A minibinder for an SRPBCC family protein from Colwelliaceae

The target was an SRPBCC family protein from the bacterial family Colwelliaceae, and the sequence used may represent one domain of it.

Target sequence: MVNVDVVQEIAAGASDVSKILLDHQNAGLFFDAKFIVAKTADDGEIFGGKGAIRTLNVAGVKFSEQILIANSSHIRYAIIGDRPLRGHQGNIYLDEQNPALTSVRYTIVCQAPKWLPDKLVEFLLSQAMKKALVKINQHFLALAS

The starting design was a 63-residue minibinder with three helices: MLSEKDKKLIKRLLKYAVKNGIITEDEKDEIYRALDKGDDDESGRKALEALVKFVQNDDEFDA

Predicted starting complex, target first:
């Protein structure tokens, strides 16, 4: 079982951080993937929120994710189906310390592909998610300067 | 099919992972064998390639 759990402080309020994370069309600015919005959020939901479906292309591997929970303190999403990862669920918790600072905790649970060690997949996903959160922080730091 | 560039990235990743105790030498050898023999699990190879690309910029793997 893969268990990713990374923390990053981001120099912005939780509402602003959440909006960046839910702007799926532009997620490629922070995550190393191409994103296409396959379905917009359900009626009555916030932009990019619950029910939205995004299709990712990561080095030729295409898969889709659905947003299951979305507000200014919590985003949950999961891969639709069981490829490339099985039992996948991602959660992003946003804990606003003040209007200019949010502690973000990013967790992922899944099953590694058959012949790949769980710890290798966990390490690679952890590095990828930490890298993306650092880029988001740099984005907000640049805005404040 | 894995490009030569992708093979180099994977090899550097695996050496780094062994050096830092993330995987064992035996686990590294099993991954090499799966990649070389063309194990029928193509999706596993593509998943590894995709994960390596997520980490981007391989300077961290030489430390």
């Amino acid at each position: 079982m893969v268990n990713v759990d990374v923390v990053q402080e981001i120099a912005a309020g939780a509402s602003d951080v959440s909006k960046i994370l839910l702007d799926h069309q532009n997620a490629g600015l922070f995550f190393d993937a191409k994103f296409i919005v396959a379905k917009t959020a359900d009626d009555g939901e916030i932009f990019g929120g619950k029910g939205a479906i995004r299709t990712l292309n990561v080095a030729g591997v295409k898969f889709s994710e659905q947003i299951l929970i979305a507000n200014s303190s919590h985003i949950r999403y999961a891969i639709i189906g069981d490829r490339p990862l099985r039992g996948h669920q991602g959660n992003i918790y946003l804990d606003e310390q003040n209007p200019a600072l949010t502690s973000v905790r990013y967790t992922i649970v899944c099953q590694a592909p058959k012949w790949l060690p769980d710890k290798l997949v966990e390490f690679l996903l952890s590095q990828a998610m930490k890298k993306a959160l650092v880029k988001i922080n740099q984005h907000f730091l640049a805005l404040a300067s | 099919m894995l490009s030569e560039k992708d093979k180099k990235l994977i090899k550097r990743l695996l050496k780094y992972a062994v050096k830092n105790g993330i995987i064992t030498e035996d686990e590294k050898d099993e991954i090499y064998r799966a990649l070389d023999k063309g194990d029928d699990d193509e999706s596993g190879r593509k998943a590894l390639e995709a994960l390596v690309k997520f980490v981007q910029n391989d300077d961290e793997f030489d430390a």

The site on the target comprised a helix running through Lys119 to Lys131 and the preceding loop, which held Pro113, Trp115, Leu116 and Pro117. Nearby lay the strand residues Val58 and Val61 and loops bearing Phe31, Asp32, Ala59, Arg83 and Pro84.

All structures and effects on binding were computed from a model's assessment of the interface, and none was measured. Each mutant was built from and compared with the reference, meaning the best design up to that point. Replacements always refer to the binder.

Mutant 1. Ile31Leu, in helix 2, was predicted to be deleterious. The isoleucine had rested against the target's Trp115 and Pro117, whereas the mutant could not be placed confidently on the target. Since the two side chains are equal in size and similarly nonpolar, shape probably mattered here.

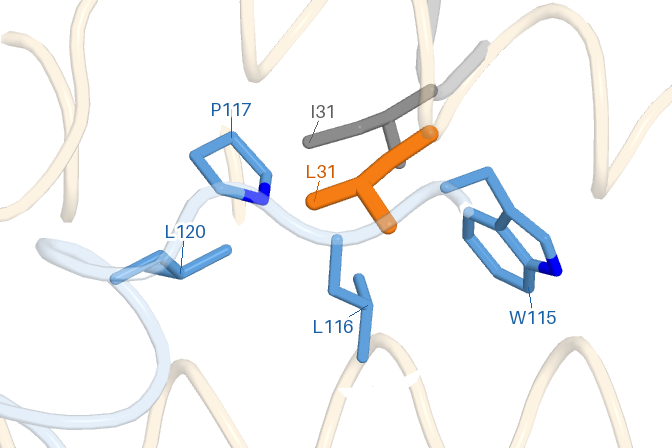
Ile31Leu overlaid on the reference pose near target Trp115 and Pro117, with the old side chain gray, the new one orange and target residues blue. Only one of the repeated predictions is pictured each time, with dashes for its possible hydrogen bonds; the description keeps to bonds found in a majority of the models.

Mutant 2. Tyr16Phe, Glu27Arg and Phe54Asp together were expected to give a weaker binder. Tyr16 in helix 1 had touched target Phe123, Glu27 in helix 2 had met target Pro117, and Phe54 in helix 3 had contacted target Asp32, Val58 and Ala128. No reliable pose emerged. Trading an aromatic ring for a negative charge near the target's Asp32 was a plausible cause, but it was not tested alone.

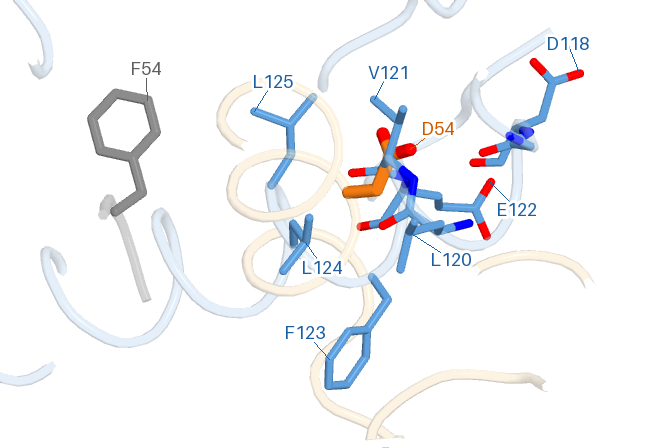
Phe54Asp overlaid on the reference pose, with target residues Pro117 through Leu125.

Mutant 3. With Gly44Ser, in helix 3, the design was predicted to bind more weakly. The glycine had only grazed target Pro113, Trp115 and Leu116, and the mutant's position was uncertain. Those faint contacts did not explain the result.

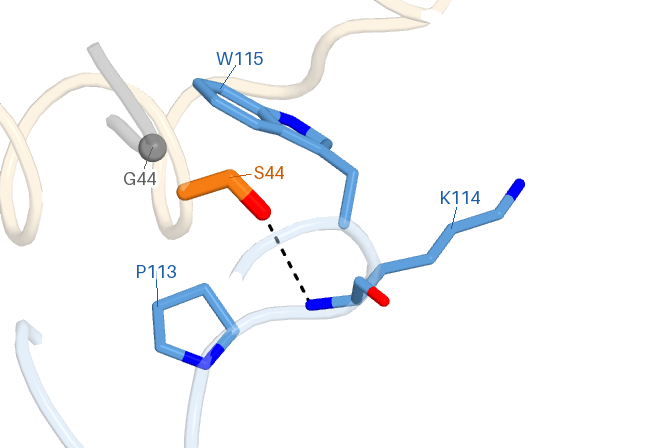
Gly44Ser beside target Pro113, Lys114 and Trp115.

Mutant 4. Leu51Gln, also in helix 3, was predicted to be deleterious. The leucine had nestled among target Val121, Leu124 and Leu125, and the glutamine version had no dependable binding mode. An amide gives up hydrogen bonds with water when buried, and these hydrocarbon side chains presumably offered nothing in return.

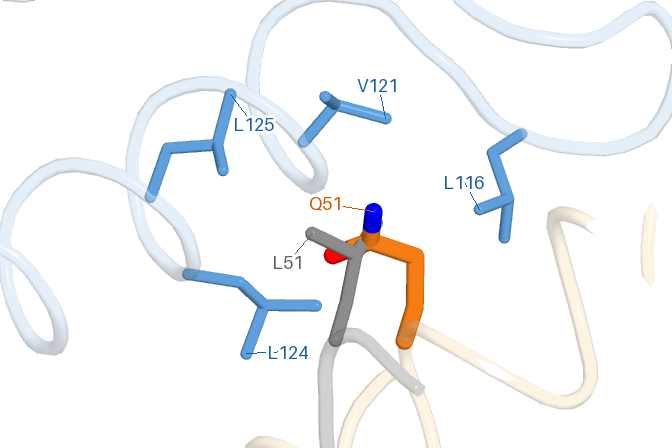
Leu51Gln with target Leu116, Val121, Leu124 and Leu125.

Mutant 5. Arg45Met, in helix 3, was predicted to be neutral and was not kept. Methionine leaned on target Trp115 as arginine had, although binder Leu35 lost touch with that ring. The positive charge seemed dispensable, perhaps because either long side chain could supply a contact surface.

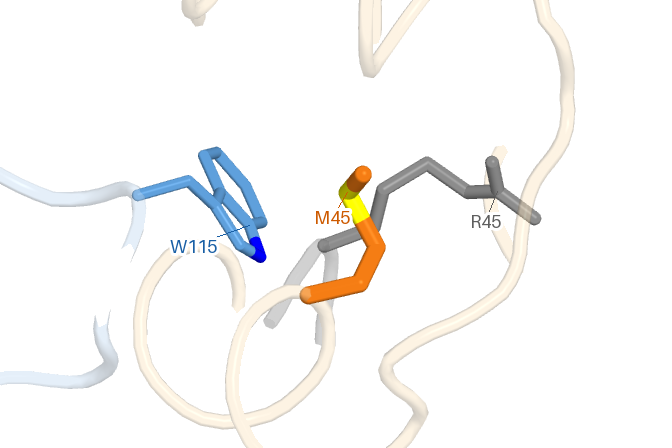
Arg45Met next to target Trp115.

Mutant 6. The combination of Ile22Val, Ala34Phe and Leu48Arg was expected to be a weaker binder. Ile22, in the loop after helix 1, had contacted target Lys119 and Phe123. Ala34 in helix 2 and Leu48 in helix 3 had both met target Trp115, with Leu48 also reaching target Leu116. The model found no convincing arrangement, and lost contact, added bulk or a buried charge could each have been responsible.

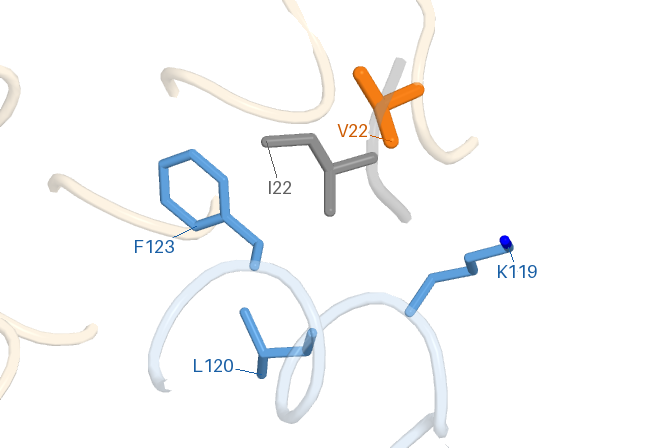
Ile22Val overlaid on the reference pose near target Lys119, Leu120 and Phe123.

Mutant 7. Ile22Gln was predicted to weaken binding. The isoleucine's loop contacts with target Lys119 and Phe123 gave way to an uncertain pose. A flexible, polar side chain was probably a poor substitute for a compact nonpolar one against the phenyl ring.

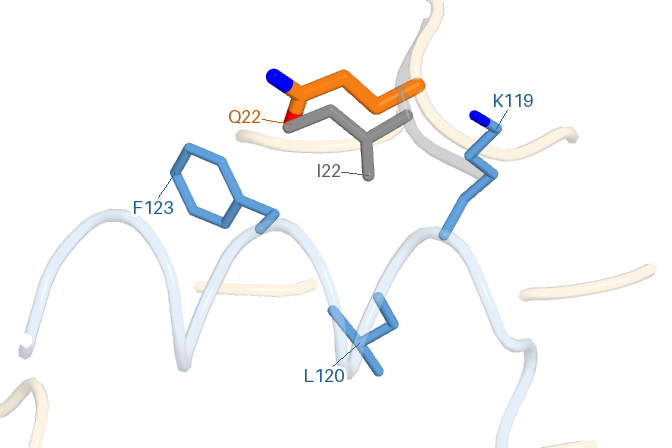
Ile22Gln overlaid on the reference pose beside target Lys119, Leu120 and Phe123.

Mutant 8. Ala17Glu, in helix 1, gave a design predicted to bind more weakly. The alanine had just brushed target Leu120, and the mutant could not be docked with confidence. A longer, charged side chain may have fitted badly beside that leucine, or may have disturbed the binder's own fold.

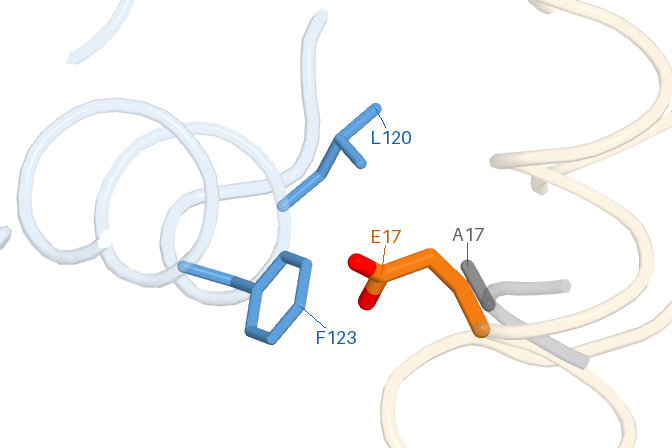
Ala17Glu near target Leu120 and Phe123.

Mutant 9. For Ile23Tyr, in the loop after helix 1, the predicted effect was deleterious. Ile23 had lain against target Pro117, but no trustworthy pose was found with tyrosine. Aromatic rings often stack well on proline, so the difficulty may have been a lack of room.

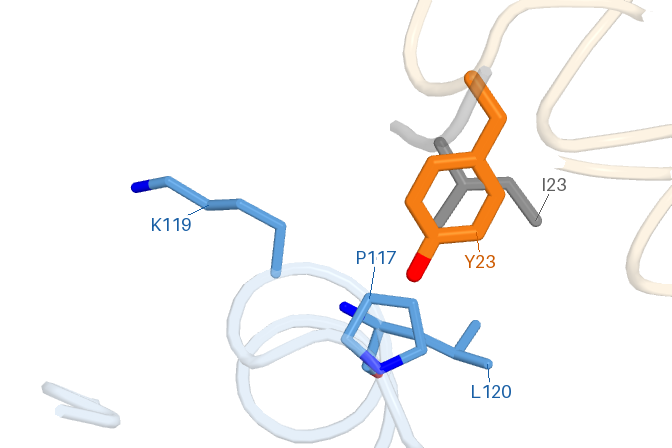
Ile23Tyr overlaid on the reference pose near target Pro117, Lys119 and Leu120.

Mutant 10. Val55Gly, at the end of helix 3, was predicted to be beneficial and became the reference. Valine had pressed against target Leu124, whereas glycine only skimmed target Leu124, Gln127, Ala128 and Lys131. Binder Phe54 gained target Leu125, while binder Asp41 and Arg45 stopped resting on target Trp115. Removing the side chain may have let this end of the helix settle closer to the target.

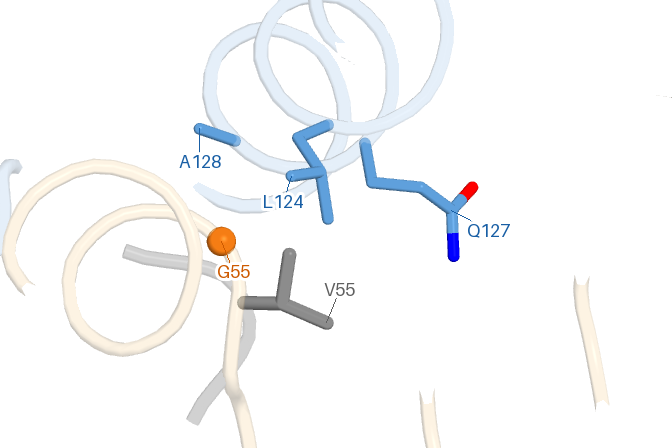
Val55Gly opposite target Leu124, Gln127 and Ala128.

Mutant 11. Ile22Trp was expected to be a far weaker binder. Where isoleucine had fitted against target Lys119 and Phe123, tryptophan left the complex without a credible pose. Together with the glutamine result, this suggested that the loop needed a side chain both nonpolar and modest in size.

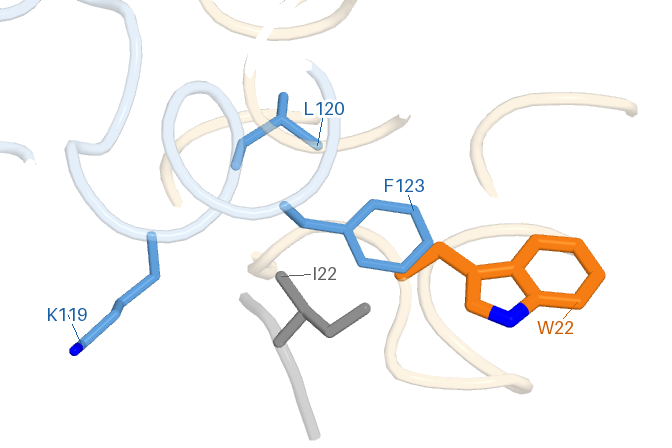
Ile22Trp overlaid on the reference pose with target Lys119, Leu120 and Phe123.

Mutant 12. With Ala47Thr, in helix 3, the design was predicted to bind more tightly, and it became the reference. Alanine had made no consistent contact, but threonine reached target Pro84, Pro113 and Leu116. Its small branched side chain probably filled a gap between these two target loops.

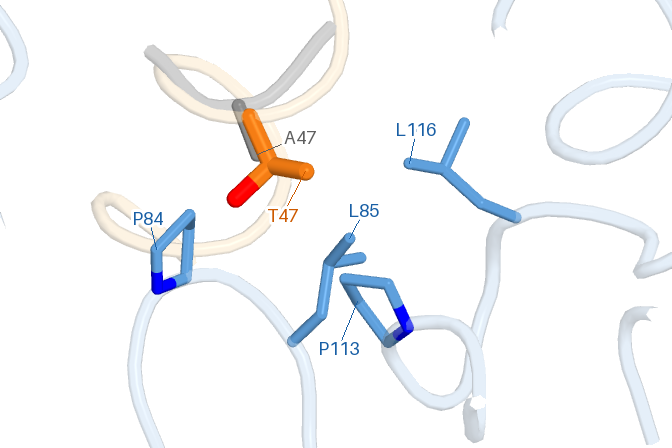
Ala47Thr among target Pro84, Leu85, Pro113 and Leu116.

Mutant 13. Leu13Phe, Glu30Arg and Gln56Met were jointly predicted to be beneficial, and all were carried forward. In helix 1, Phe13 kept the leucine's contacts with target Leu120 and Leu124 and added target Phe123. In the loop after helix 3, Met56 lay on target Phe123 and Leu124, whereas glutamine had scarcely reached target Asp32 and Lys131. Arg30 in helix 2 made no lasting contact, losing the glutamate's glancing one with target Trp115.

Elsewhere, binder Ile22 shifted from target Lys119 to Leu120, binder Ile31 gained target Leu116, and binder Phe54 formed a backbone hydrogen bond with target Lys131. Binder Asp41 lost its hydrogen bond to target Trp115. Fuller nonpolar coverage of the target helix was a likely explanation, though no single replacement could be credited.

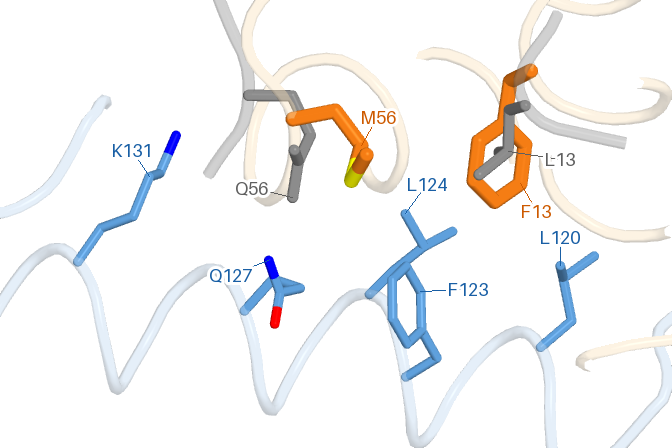
Leu13Phe and Gln56Met with target Leu120, Phe123, Leu124, Gln127 and Lys131.

Mutant 14. Glu27Asp, in helix 2, left predicted binding about the same, so the reference stood. The shorter acid still touched target Pro117. Binder Asp41 regained its hydrogen bond and contact with target Trp115, while binder Ile31 lost target Leu116. Either acid apparently served at this position.

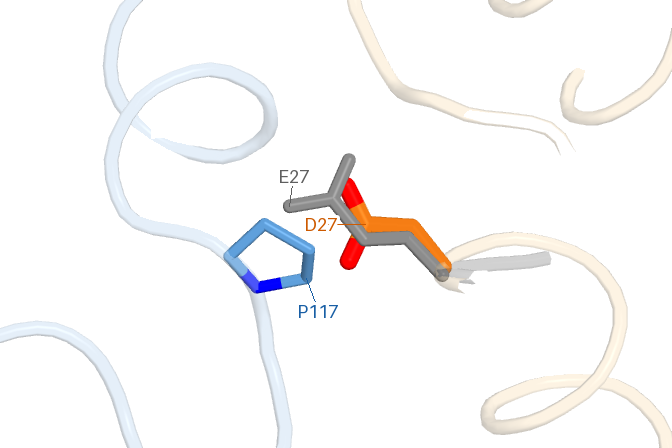
Glu27Asp beside target Pro117.

Mutant 15. Phe13Thr, Leu14Lys and Ile22Gln together were predicted to bind far more weakly. Phe13 and Ile22 had both covered target Leu120 and Phe123, with Phe13 also on target Leu124, while Leu14 in helix 1 had lightly touched target Leu120. The mutant's placement was unreliable, plausibly because a nonpolar face had turned polar. Ile22Gln had already been unfavorable alone, but the share of the other two was unknown.

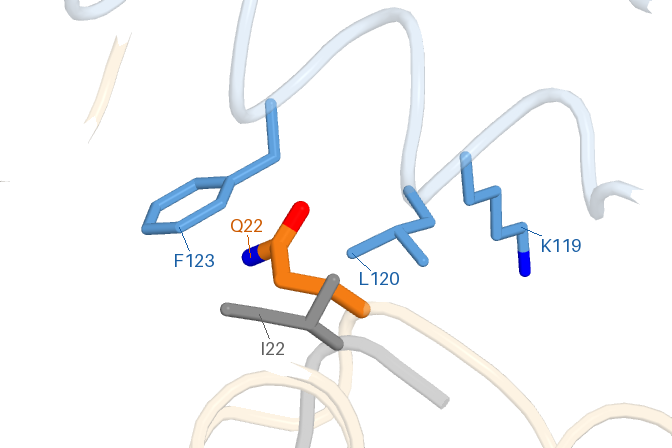
Ile22Gln near target Lys119, Leu120 and Phe123.

Mutant 16. Ile31Thr, in helix 2, was expected to make a weaker binder. Isoleucine had spanned target Trp115, Leu116 and Pro117, and threonine retained only Trp115. Threonine shares isoleucine's branch point but is smaller and more polar. As leucine had also fared worse, the position appeared to need isoleucine's shape as well as its nonpolar bulk.

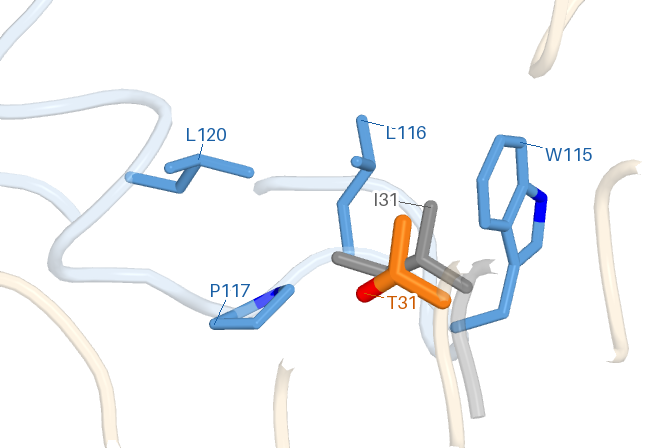
Ile31Thr against target Trp115, Leu116, Pro117 and Leu120.

Mutant 17. The set Ala34Ser, Leu51Phe and Gly55Ala was predicted to be deleterious. Ser34 still met target Trp115, Phe51 added target Leu85 to the leucine's contacts, and Ala55 sat against target Leu124 and Ala128, which glycine had only skimmed. However, binder Leu48 lost target Trp115, binder Phe54 lost target Leu125, and binder Met56 lost target Leu124. Extra bulk on helix 3 may have displaced these neighbors, although the replacements were not tested separately.

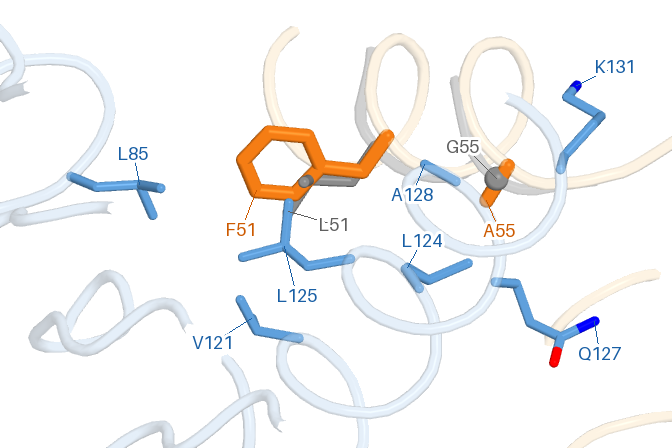
Leu51Phe and Gly55Ala with target Leu85, Val121, Leu124, Leu125 and Ala128.

Mutant 18. Gly44Asn, in helix 3, was expected to be a stronger binder and became the reference. Glycine had hardly reached target Trp115, whereas asparagine lay against it and formed a hydrogen bond. This apparently outweighed binder Leu48 losing target Leu116 and binder Leu51 losing target Val121 and Leu124. Serine had fared worse here, perhaps because it was too short to engage the tryptophan in the same way, though it was tried in an earlier design.

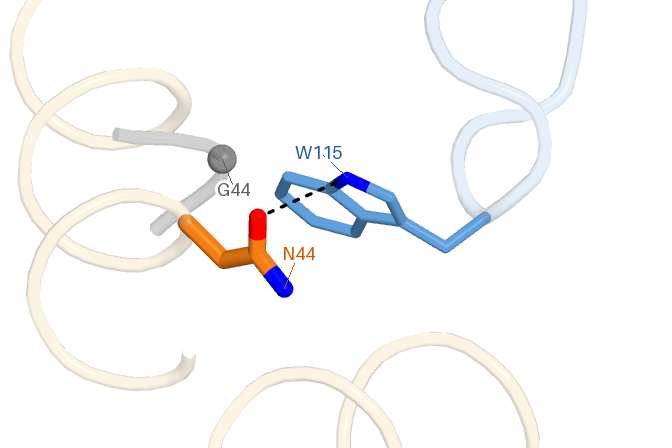
Gly44Asn beside target Trp115.

Mutant 19. With Glu49Tyr and Lys53Arg, both in helix 3, the design was predicted to bind more tightly, and both were kept. Glutamate had lacked a steady partner, but Tyr49 reached target Ala59, which Arg53 contacted as lysine had. Binder Arg45, Thr47 and Leu48 regained target Trp115, Pro84 and Leu116, respectively. Binder Leu35 lost target Trp115, as did the hydrogen bond from binder Asn44. Broader coverage of target Ala59 may have helped, but the two contributions could not be separated.

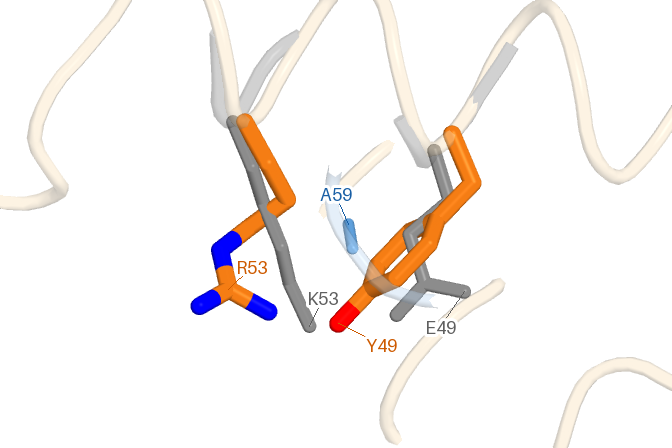
Glu49Tyr and Lys53Arg around target Ala59.

Mutant 19 was the best design overall, with a confidently modelled interface, and was predicted to bind far more tightly than the starting design. It carried Leu13Phe, Glu30Arg, Gly44Asn, Ala47Thr, Glu49Tyr, Lys53Arg, Val55Gly and Gln56Met.

Final sequence: MLSEKDKKLIKRFLKYAVKNGIITEDEKDRIYRALDKGDDDESNRKTLYALVRFGMNDDEFDA

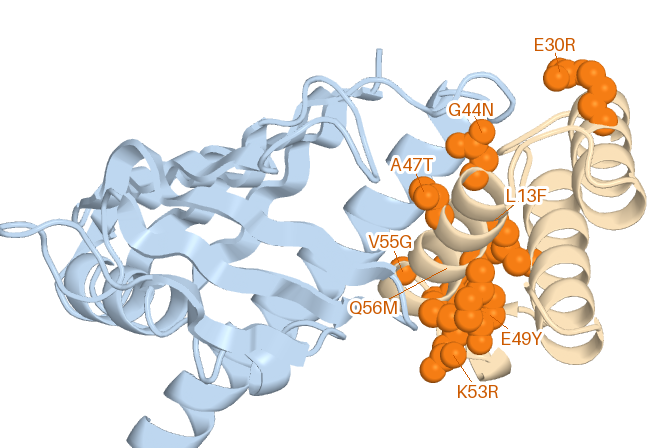
The whole final complex, with the target pale blue, the binder pale orange and side chains that differ from the start as orange spheres.

The predictions favored a binder that covered the target helix with well-fitted nonpolar side chains. Binder Phe13, Tyr16, Ile22 and Met56 surrounded target Phe123, while binder Leu51 met target Val121, Leu124 and Leu125. Binder Phe54 bridged that helix to target Phe31, Asp32 and Val58. Along the target stretch from Leu116 to Leu120, isoleucine was preferred at binder positions 22, 23 and 31 over every alternative tried.

Around target Trp115, the favored design placed Ala34, Asn44, Arg45 and Leu48, with a small branched Thr47 reaching target Pro84 and Ser43 hydrogen bonding to target Arg83. The models also favored glycine at binder position 55 and, as a pair, Tyr49 and Arg53 over target Ala59. Binder position 27 accepted either acid, and position 45 accepted methionine.

The predictions argued against polar side chains at binder positions 22, 31 and 51, large aromatic rings at 22 and 23, glutamate at 17 and serine at 44. Even the swap of isoleucine for leucine at 31 was disfavored, suggesting that this surface called for matching shape as well as nonpolar chemistry.